Mutating a minibinder against a pyridoxamine 5'-phosphate oxidase family protein

The target is a pyridoxamine 5'-phosphate oxidase family protein from Chitinophagales: MSIKQLSDISKAMRNLDICMLTTVTNNGMLISRPMSNNRDVEYDGNSYFFTTDDTDMFKNLFENSAVNLTYIDAEQQLYISVTGKAKLIQNKTKLESHWVDELKQWYPEGINQRGIAMIHVKASRIKYWDKMEEGEIKKSLLSGKN

The starting binder has 77 residues: SVTFVRRRARVPVDDDDDDGELRDATVLTYAFDARSEEGREAALSLYRSLARLAPNIDTQVSRRGGKLYVTIIIFDQ

A model of the two together, with the target as the first chain:
């Protein structure tokens, strides 16, 4: 099970319910929290997460778009670190295109929930550790350019 | 201090889709001091007041140097 391509990364991510999202605080420190991973989509270098505009995570990203996403599969001894930038989205049409009904557990009013927002993380760099091997998927491969 | 710029432009409806649809829009950009709490709070307050205001309005934030830029894109209907 060697990681060699983005499709291998996607397969690995689809085994995991949770990733950790790291943001930068206003005093320059790093803070992380768990985020639900959408296992139903093939990863293409873009990740989308729902939040509200009153969370610390949203406020951190408002001021600094730098992020890391960390995926850990301890059973497979597989660790993935995604470096990227976040964009904040509150436009209703864009939110609707990524909405899934399971989110009503956390957002009972759906897209109309007060302050509802989405975080779009675009990867620029993906590093991985697969047992004793390590490697990287570079940004040029994520954009489809060589 | 706050710097205000207004311009007309053709703007992608989805700024992550390089080949996507462009529409005429009015683009308003406000700059805030990112190094002061007052500036950061003012930028966030403006963003929150406009980001979900109407279907033809998209609001973005970016940071460059010591400034936060809140950009309001008002698409022609």
């Amino acid at each position: 099970m060697s990681i060699k391509q983005l499709s291998d990364i996607s397969k690995a991510m689809r085994n995991l319910d949770i990733c950790m999202l790291t943001t930068v605080t206003n005093n320059g420190m790093l803070i992380s929290r768990p985020m639900s991973n959408n296992r139903d989509v093939e990863y293409d270098g873009n990740s989308y997460f729902f939040t509200t505009d009153d969370t610390d995570m949203f406020k951190n990203l408002f001021e600094n778009s730098a992020v890391n996403l960390t995926y850990i599969d301890a059973e497979q001894q597989l660790y993935i670190s995604v470096t990227g930038k976040a964009k904040l989205i509150q436009n209703k049409t864009k939110l609707e295109s990524h909405w899934v009904d399971e989110l009503k557990q956390w957002y009972p009013e759906g897209i109309n929930q007060r302050g509802i927002a989405m975080i779009h993380v675009k990867a620029s760099r993906i590093k991985y550790w697969d047992k004793m091997e390590e490697g990287e998927i570079k940004k040029s491969l994520l954009s489809g350019k060589n | 201090s706050v710097t205000f710029v207004r311009r007309r432009a053709r703007v992608p409806v989805d700024d992550d889709d390089d080949d996507g649809e462009l529409r005429d829009a009015t683009v308003l950009t406000y700059a805030f001091d990112a190094r002061s709490e007052e500036g950061r709070e003012a930028a966030l307050s403006l963003y929150r007041s406009l980001a979900r205001l109407a279907p033809n309005i998209d609001t973005q934030v970016s940071r460059r140097g010591g400034k936060l830029y809140v950009t309001i894109i008002i698409f022609d209907q």

The site includes a target helix bearing F58, K59, F62 and E63, a strand bearing K87, and loops bearing D53 and Q90. The binder faces it with its first helix, third and fourth strands, and a loop. All structures and outcomes here are computed, and none rests on a binding measurement. Each design is made from, and compared with, the best so far, called the template.

Design 1 changes R to H at position 48 and R to L at position 52, both helical. R48 forms a salt bridge with target D53, while R52 contacts target Q90 and hydrogen bonds to the target's I111 backbone. The pair is predicted to diminish binding. H48 still rests against D53 and L52 only grazes Q90, so the combined loss of contacts may be responsible.

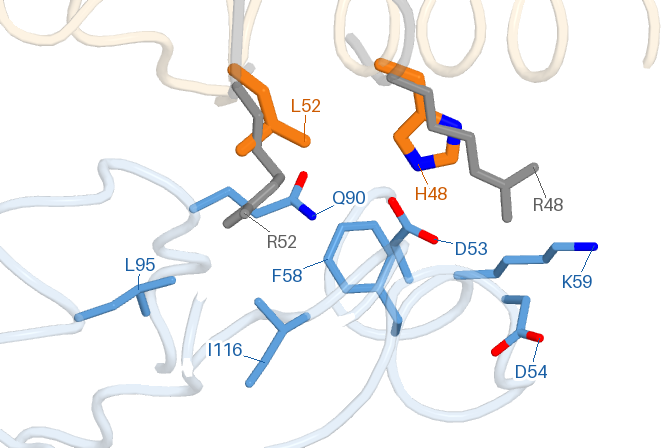
Mutations R48H and R52L, old side chains gray and new orange, with target D53 and Q90 in blue. The close-ups each come from a single predicted structure, whose polar contacts are dashed; the description keeps to bonds found in a majority of the models.

Design 2 changes A to E at position 43 and A to D at position 51, helix residues lying against target F62 and Q90, respectively. It scores far below the template. No reliable bound arrangement emerges, perhaps because these snug positions accommodate carboxylates poorly.

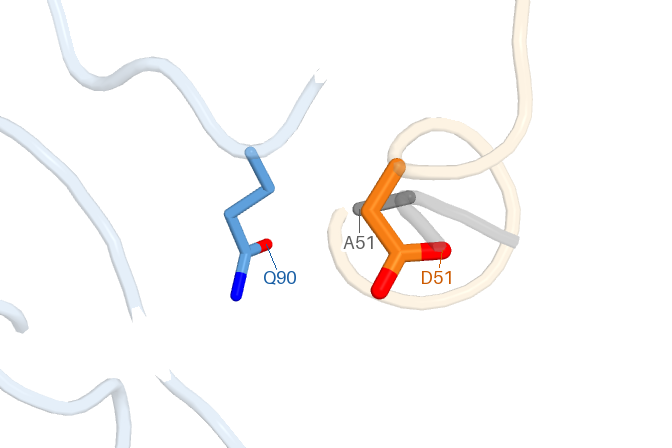
Mutation A51D beside target Q90.

Design 3 changes R to Y at position 48, A to Q at position 51 and, in the fourth strand, L to Y at position 68. The originals touch target D53, Q90 and E63, respectively. The set is predicted to be strongly deleterious. The binder cannot be placed with confidence, so crowding by added bulk is only a guess.

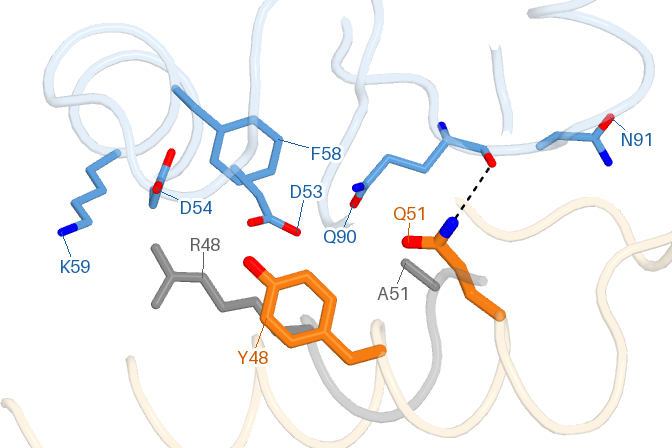
Mutations R48Y and A51Q near target D53, F58 and Q90.

Design 4 changes R to K at position 40 and A to Y at position 43. From the helix, R40 pairs with target E63, and A43 meets target F62. The design underperforms badly in silico. Its placement is uncertain; tyrosine may be too large for alanine's space, or lysine too short to replace arginine.

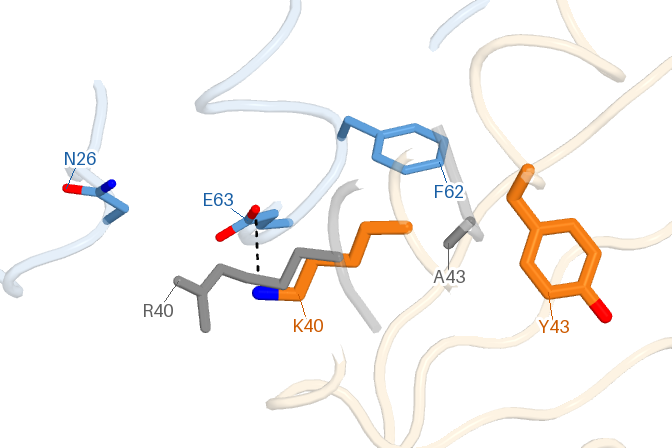
Mutations R40K and A43Y near target F62 and E63.

Design 5 changes L to F at position 44 and T to V at position 59. Helical L44 lies against target K59 and F62, while T59, in the third strand, has no lasting contact. The pair is predicted to boost binding and becomes the template. F44 keeps both partners and adds target F58, and V59 brushes target L88. A larger aromatic cluster is a plausible reason, though valine may contribute.

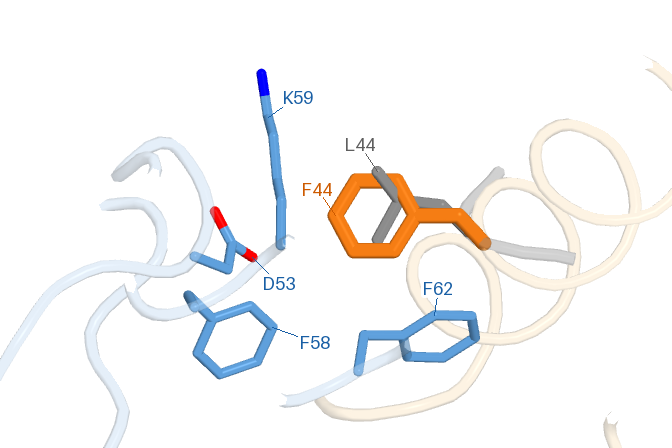
Mutation L44F with target F58, K59 and F62.

Design 6 changes V to F at position 13, D to W at position 18 and V to F at position 61. In the loop, V13 grazes target K94 and D18 has no steady partner; V61, in the third strand, meets target F62. The result scores far below the template. No dependable complex is obtained, possibly because a ring at position 61 crowds F62.

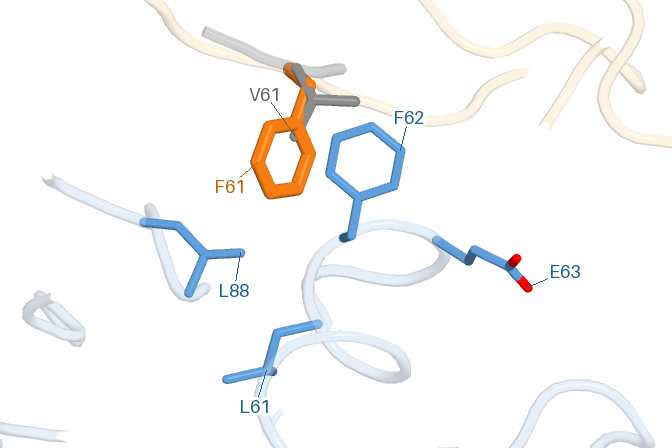
Mutation V61F near target L61, F62 and L88.

Design 7 changes F to L at position 44, which touches target F58, K59 and F62, and G to D at position 65, a loop residue without stable contact. It is predicted to be deleterious. L44 retains only F62, and D65 finds no partner. This supports a role for the ring, although replacing a loop glycine could have its own cost.

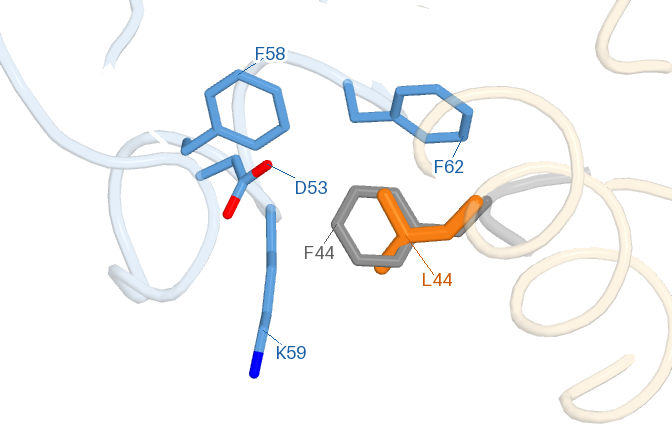
Mutation F44L with target F58, K59 and F62.

Design 8 changes V to F at position 13, near target K94, and R to Y at position 63, where the third strand's arginine hydrogen bonds to the target's E63 backbone. Predicted binding diminishes sharply. F13 meets target T93, Y63 scarcely reaches E63, and binder D15 loses its salt bridge to target K87. Hydrogen bonds vanish elsewhere too, suggesting that the binder shifts.

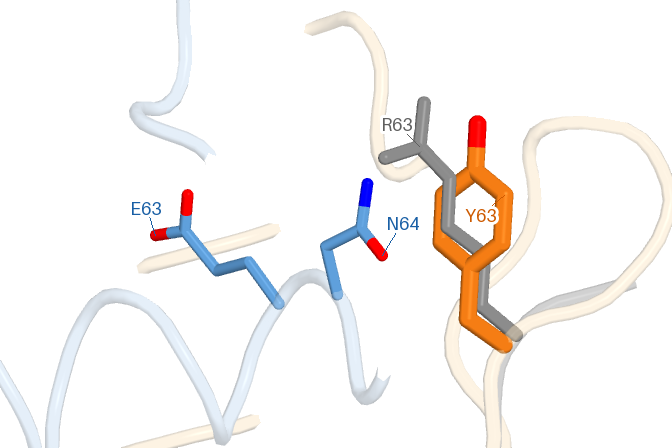
Mutation R63Y beside target E63 and N64.

Design 9 changes Y to N at position 47 and R to L at position 52. Helical Y47 covers target F58 and F62; R52 touches target Q90, G115 and the Q113 backbone. The design scores far below the template. L52 contacts target Q90, K92 and I116, but N47 loses F58, and the binder's hydrogen bonds from P55 and I57 to target N91 disappear. Thinning the aromatic cluster probably contributes.

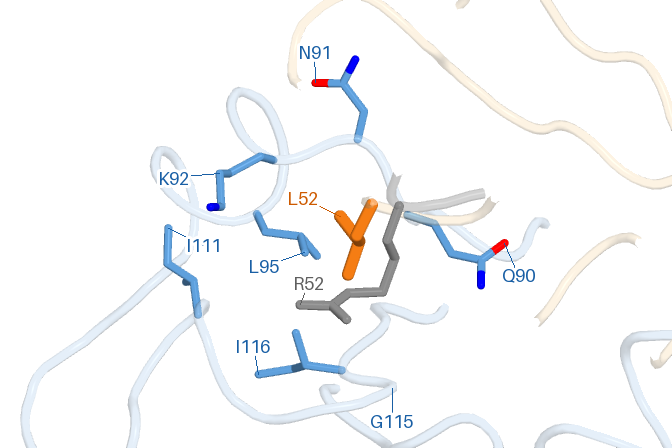
Mutation R52L among target Q90, K92 and I116.

Design 10 changes D to M at position 58 and R to P at position 63, third-strand residues that engage target K94 and E63, respectively. It underperforms in silico. M58 loses the K94 salt bridge, which binder D14 and D16 take up as D15 leaves target K87. P63 touches target E63 and N64, but proline may distort the strand.

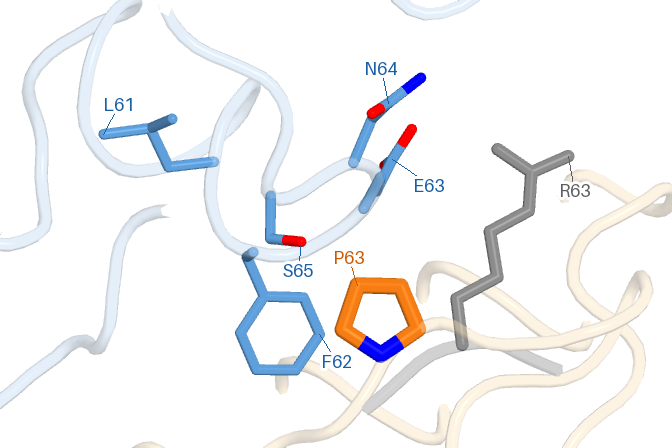
Mutation R63P near target F62, E63 and N64.

Design 11 changes R to L at position 48 and I to E at position 57. R48 pairs with target D53, and the backbone of loop residue I57 hydrogen bonds to target N91. The combination is predicted to be beneficial and is carried forward. L48 lies against D53, whose salt bridge passes to binder R52. E57 keeps the backbone bond, and binder P55 gains one to target K92. The charge at position 48 seems dispensable when a neighbor can supply it.

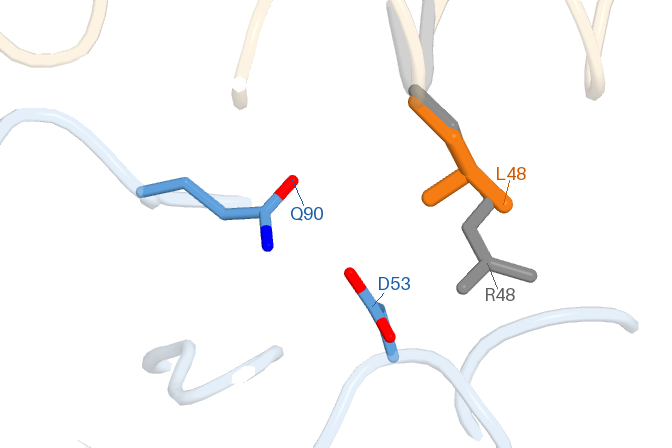
Mutation R48L with target D53 and Q90.

Design 12 changes N to V at position 56, D to E at position 58 and V to L at position 59, where the loop enters the third strand. N56 and D58 hydrogen bond to target N91, D58 also pairs with target K94, and V59 brushes target L88. It scores below the template. Those polar bonds disappear and L59 makes only glancing contacts, suggesting that this segment needs precise geometry.

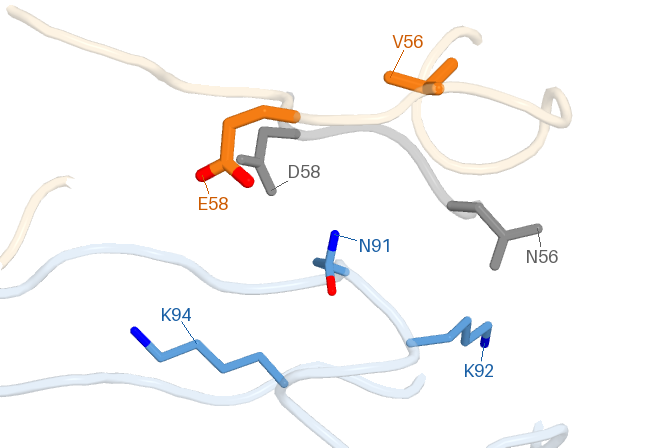
Mutations N56V and D58E near target N91, K92 and K94.

Design 13 changes L to I at position 48, against target D53, and V to L at position 70, a fourth-strand residue just reaching target F62. It is predicted to diminish binding. I48 keeps D53 and L70 meets F62 more fully, so contacts do not explain the result. Beta-branched isoleucine may suit the helix less well.

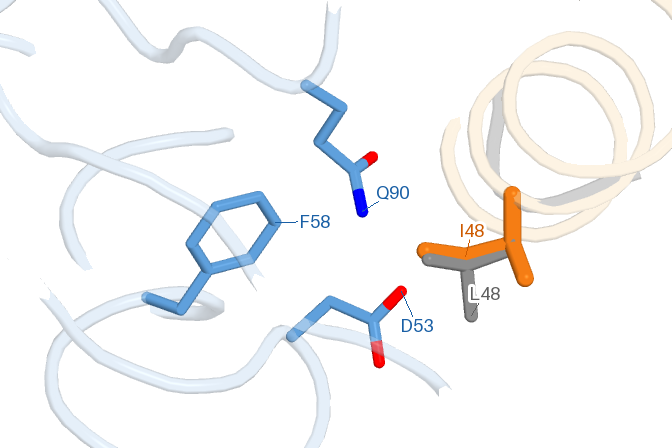
Mutation L48I with target D53, F58 and Q90.

Design 14 changes A to N at position 51, against target Q90, and L to M at position 68, which grazes target F62 and E63. The pair is predicted to be neutral, and the template stays. N51 hydrogen bonds to Q90 and M68 packs more closely, but binder D58 loses its bond to target N91, perhaps offsetting the gains.

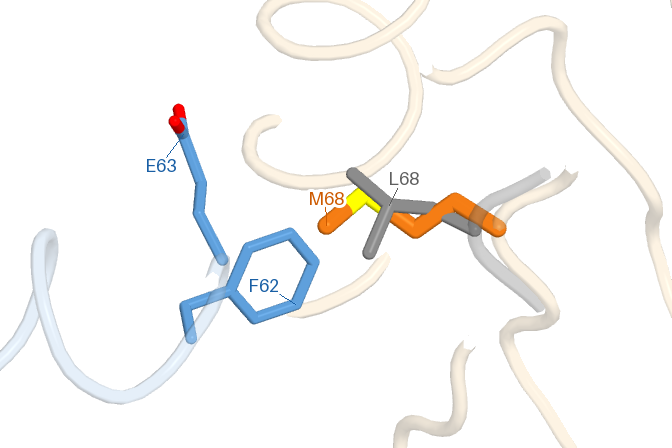
Mutation L68M beside target F62 and E63.

Design 15 changes D to A at position 16, Q to D at position 60 and I to L at position 72. Loop residue D16 skims target Y48 and H120; the two strand residues lack steady contacts. The design outperforms the template in silico and replaces it. A16 additionally brushes target N46 and K122, D60 grazes target K87, and L72 remains unengaged. Binder D15 gains packing against K87 and a backbone bond to K122, so the loop may settle closer.

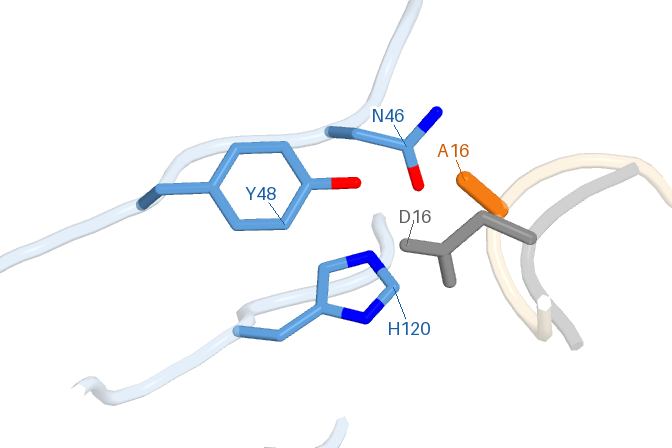
Mutation D16A near target N46, Y48 and H120, with the old binder superimposed on the new pose.

Design 16 changes A to K at position 51 and R to Q at position 63, which contact target Q90 and E63, respectively. It scores below the template. Yet K51 pairs with target D53 and bonds to the target's G115 and I116 backbone, while Q63 bonds to the backbone of target F62. These added contacts leave the decline unexplained.

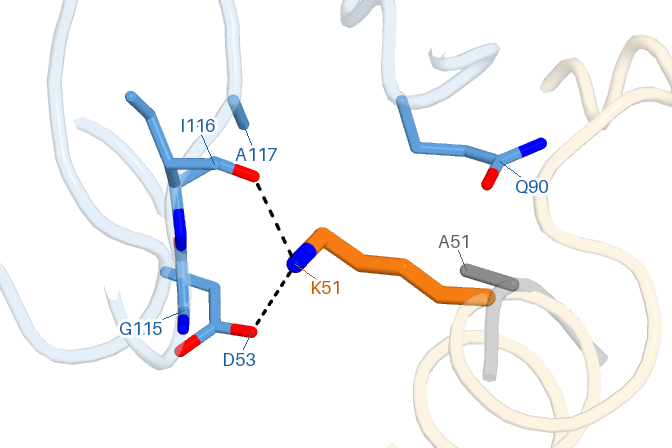
Mutation A51K among target D53, Q90, G115 and I116.

Design 17 changes S to Q at position 62, a strand residue without a stable partner, and R to K at position 63, bonded to the target's E63 backbone. It scores level with the template, which is retained. Q62 stays free and K63 merely grazes E63, suggesting that this hydrogen bond is not essential.

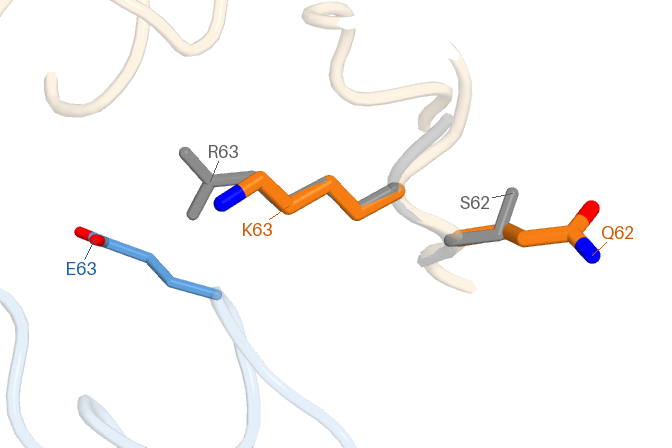
Mutations S62Q and R63K with target E63.

Design 18 changes V to I at position 13, which brushes target K94, and R to Q at position 40, which pairs with target E63. It is predicted to be deleterious. I13 behaves like valine, while Q40 touches E63 without a salt bridge, making the lost charge the likelier cause.

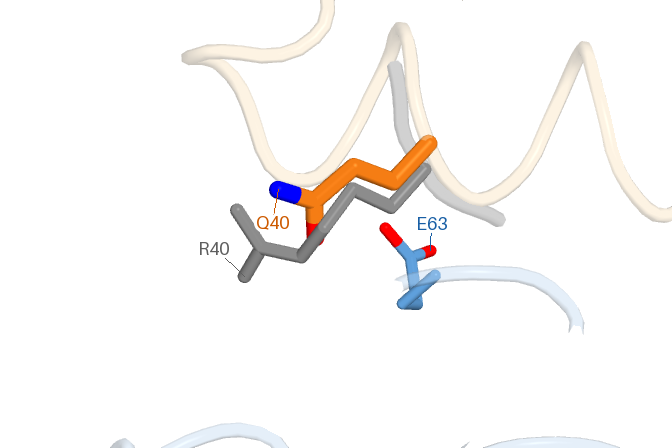
Mutation R40Q beside target E63.

The best overall is design 15, which also carries the mutations of designs 5 and 11. It scores far above the starting binder and has a confidently predicted interface: SVTFVRRRARVPVDDADDDGELRDATVLTYAFDARSEEGREAAFSLYLSLARLAPNEDVDVSRRGGKLYVTLIIFDQ

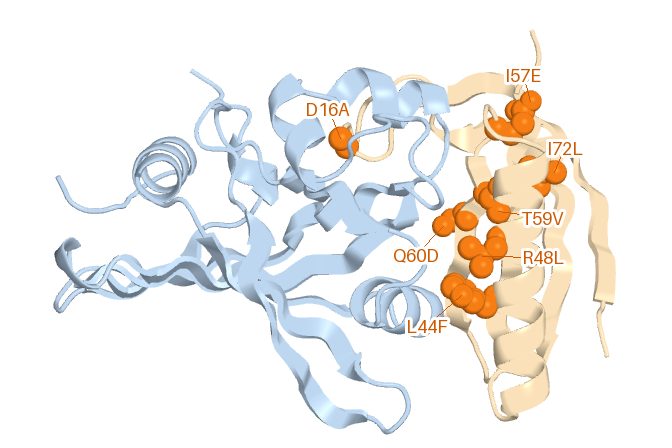
The final complex, target pale blue and binder pale orange, with side chains that differ from the start as orange spheres.

The predictions favor a nonpolar core around target F58 and F62, built from the binder's aromatic F44 and Y47 and compact A43 and V61. Around it they favor complementary charges: binder R40 with target E63, binder D58 with target K94, and binder D15 and D18 with target K87 and K122. Leucine suits binder position 48, alanine position 16, and a small uncharged residue position 51, while the backbone at positions 55 and 56 holds target K92 and N91. Arginine at position 52 and a positive side chain at 63 appear worth keeping.

Because the mutations come in groups, these preferences are inferences. The predictions argue against bulky or charged residues at binder positions 43 and 51, rings at 13 and 61, and smaller side chains at 44 and 47. They favor preserving the aromatic core and its surrounding salt bridges over simply adding contacts.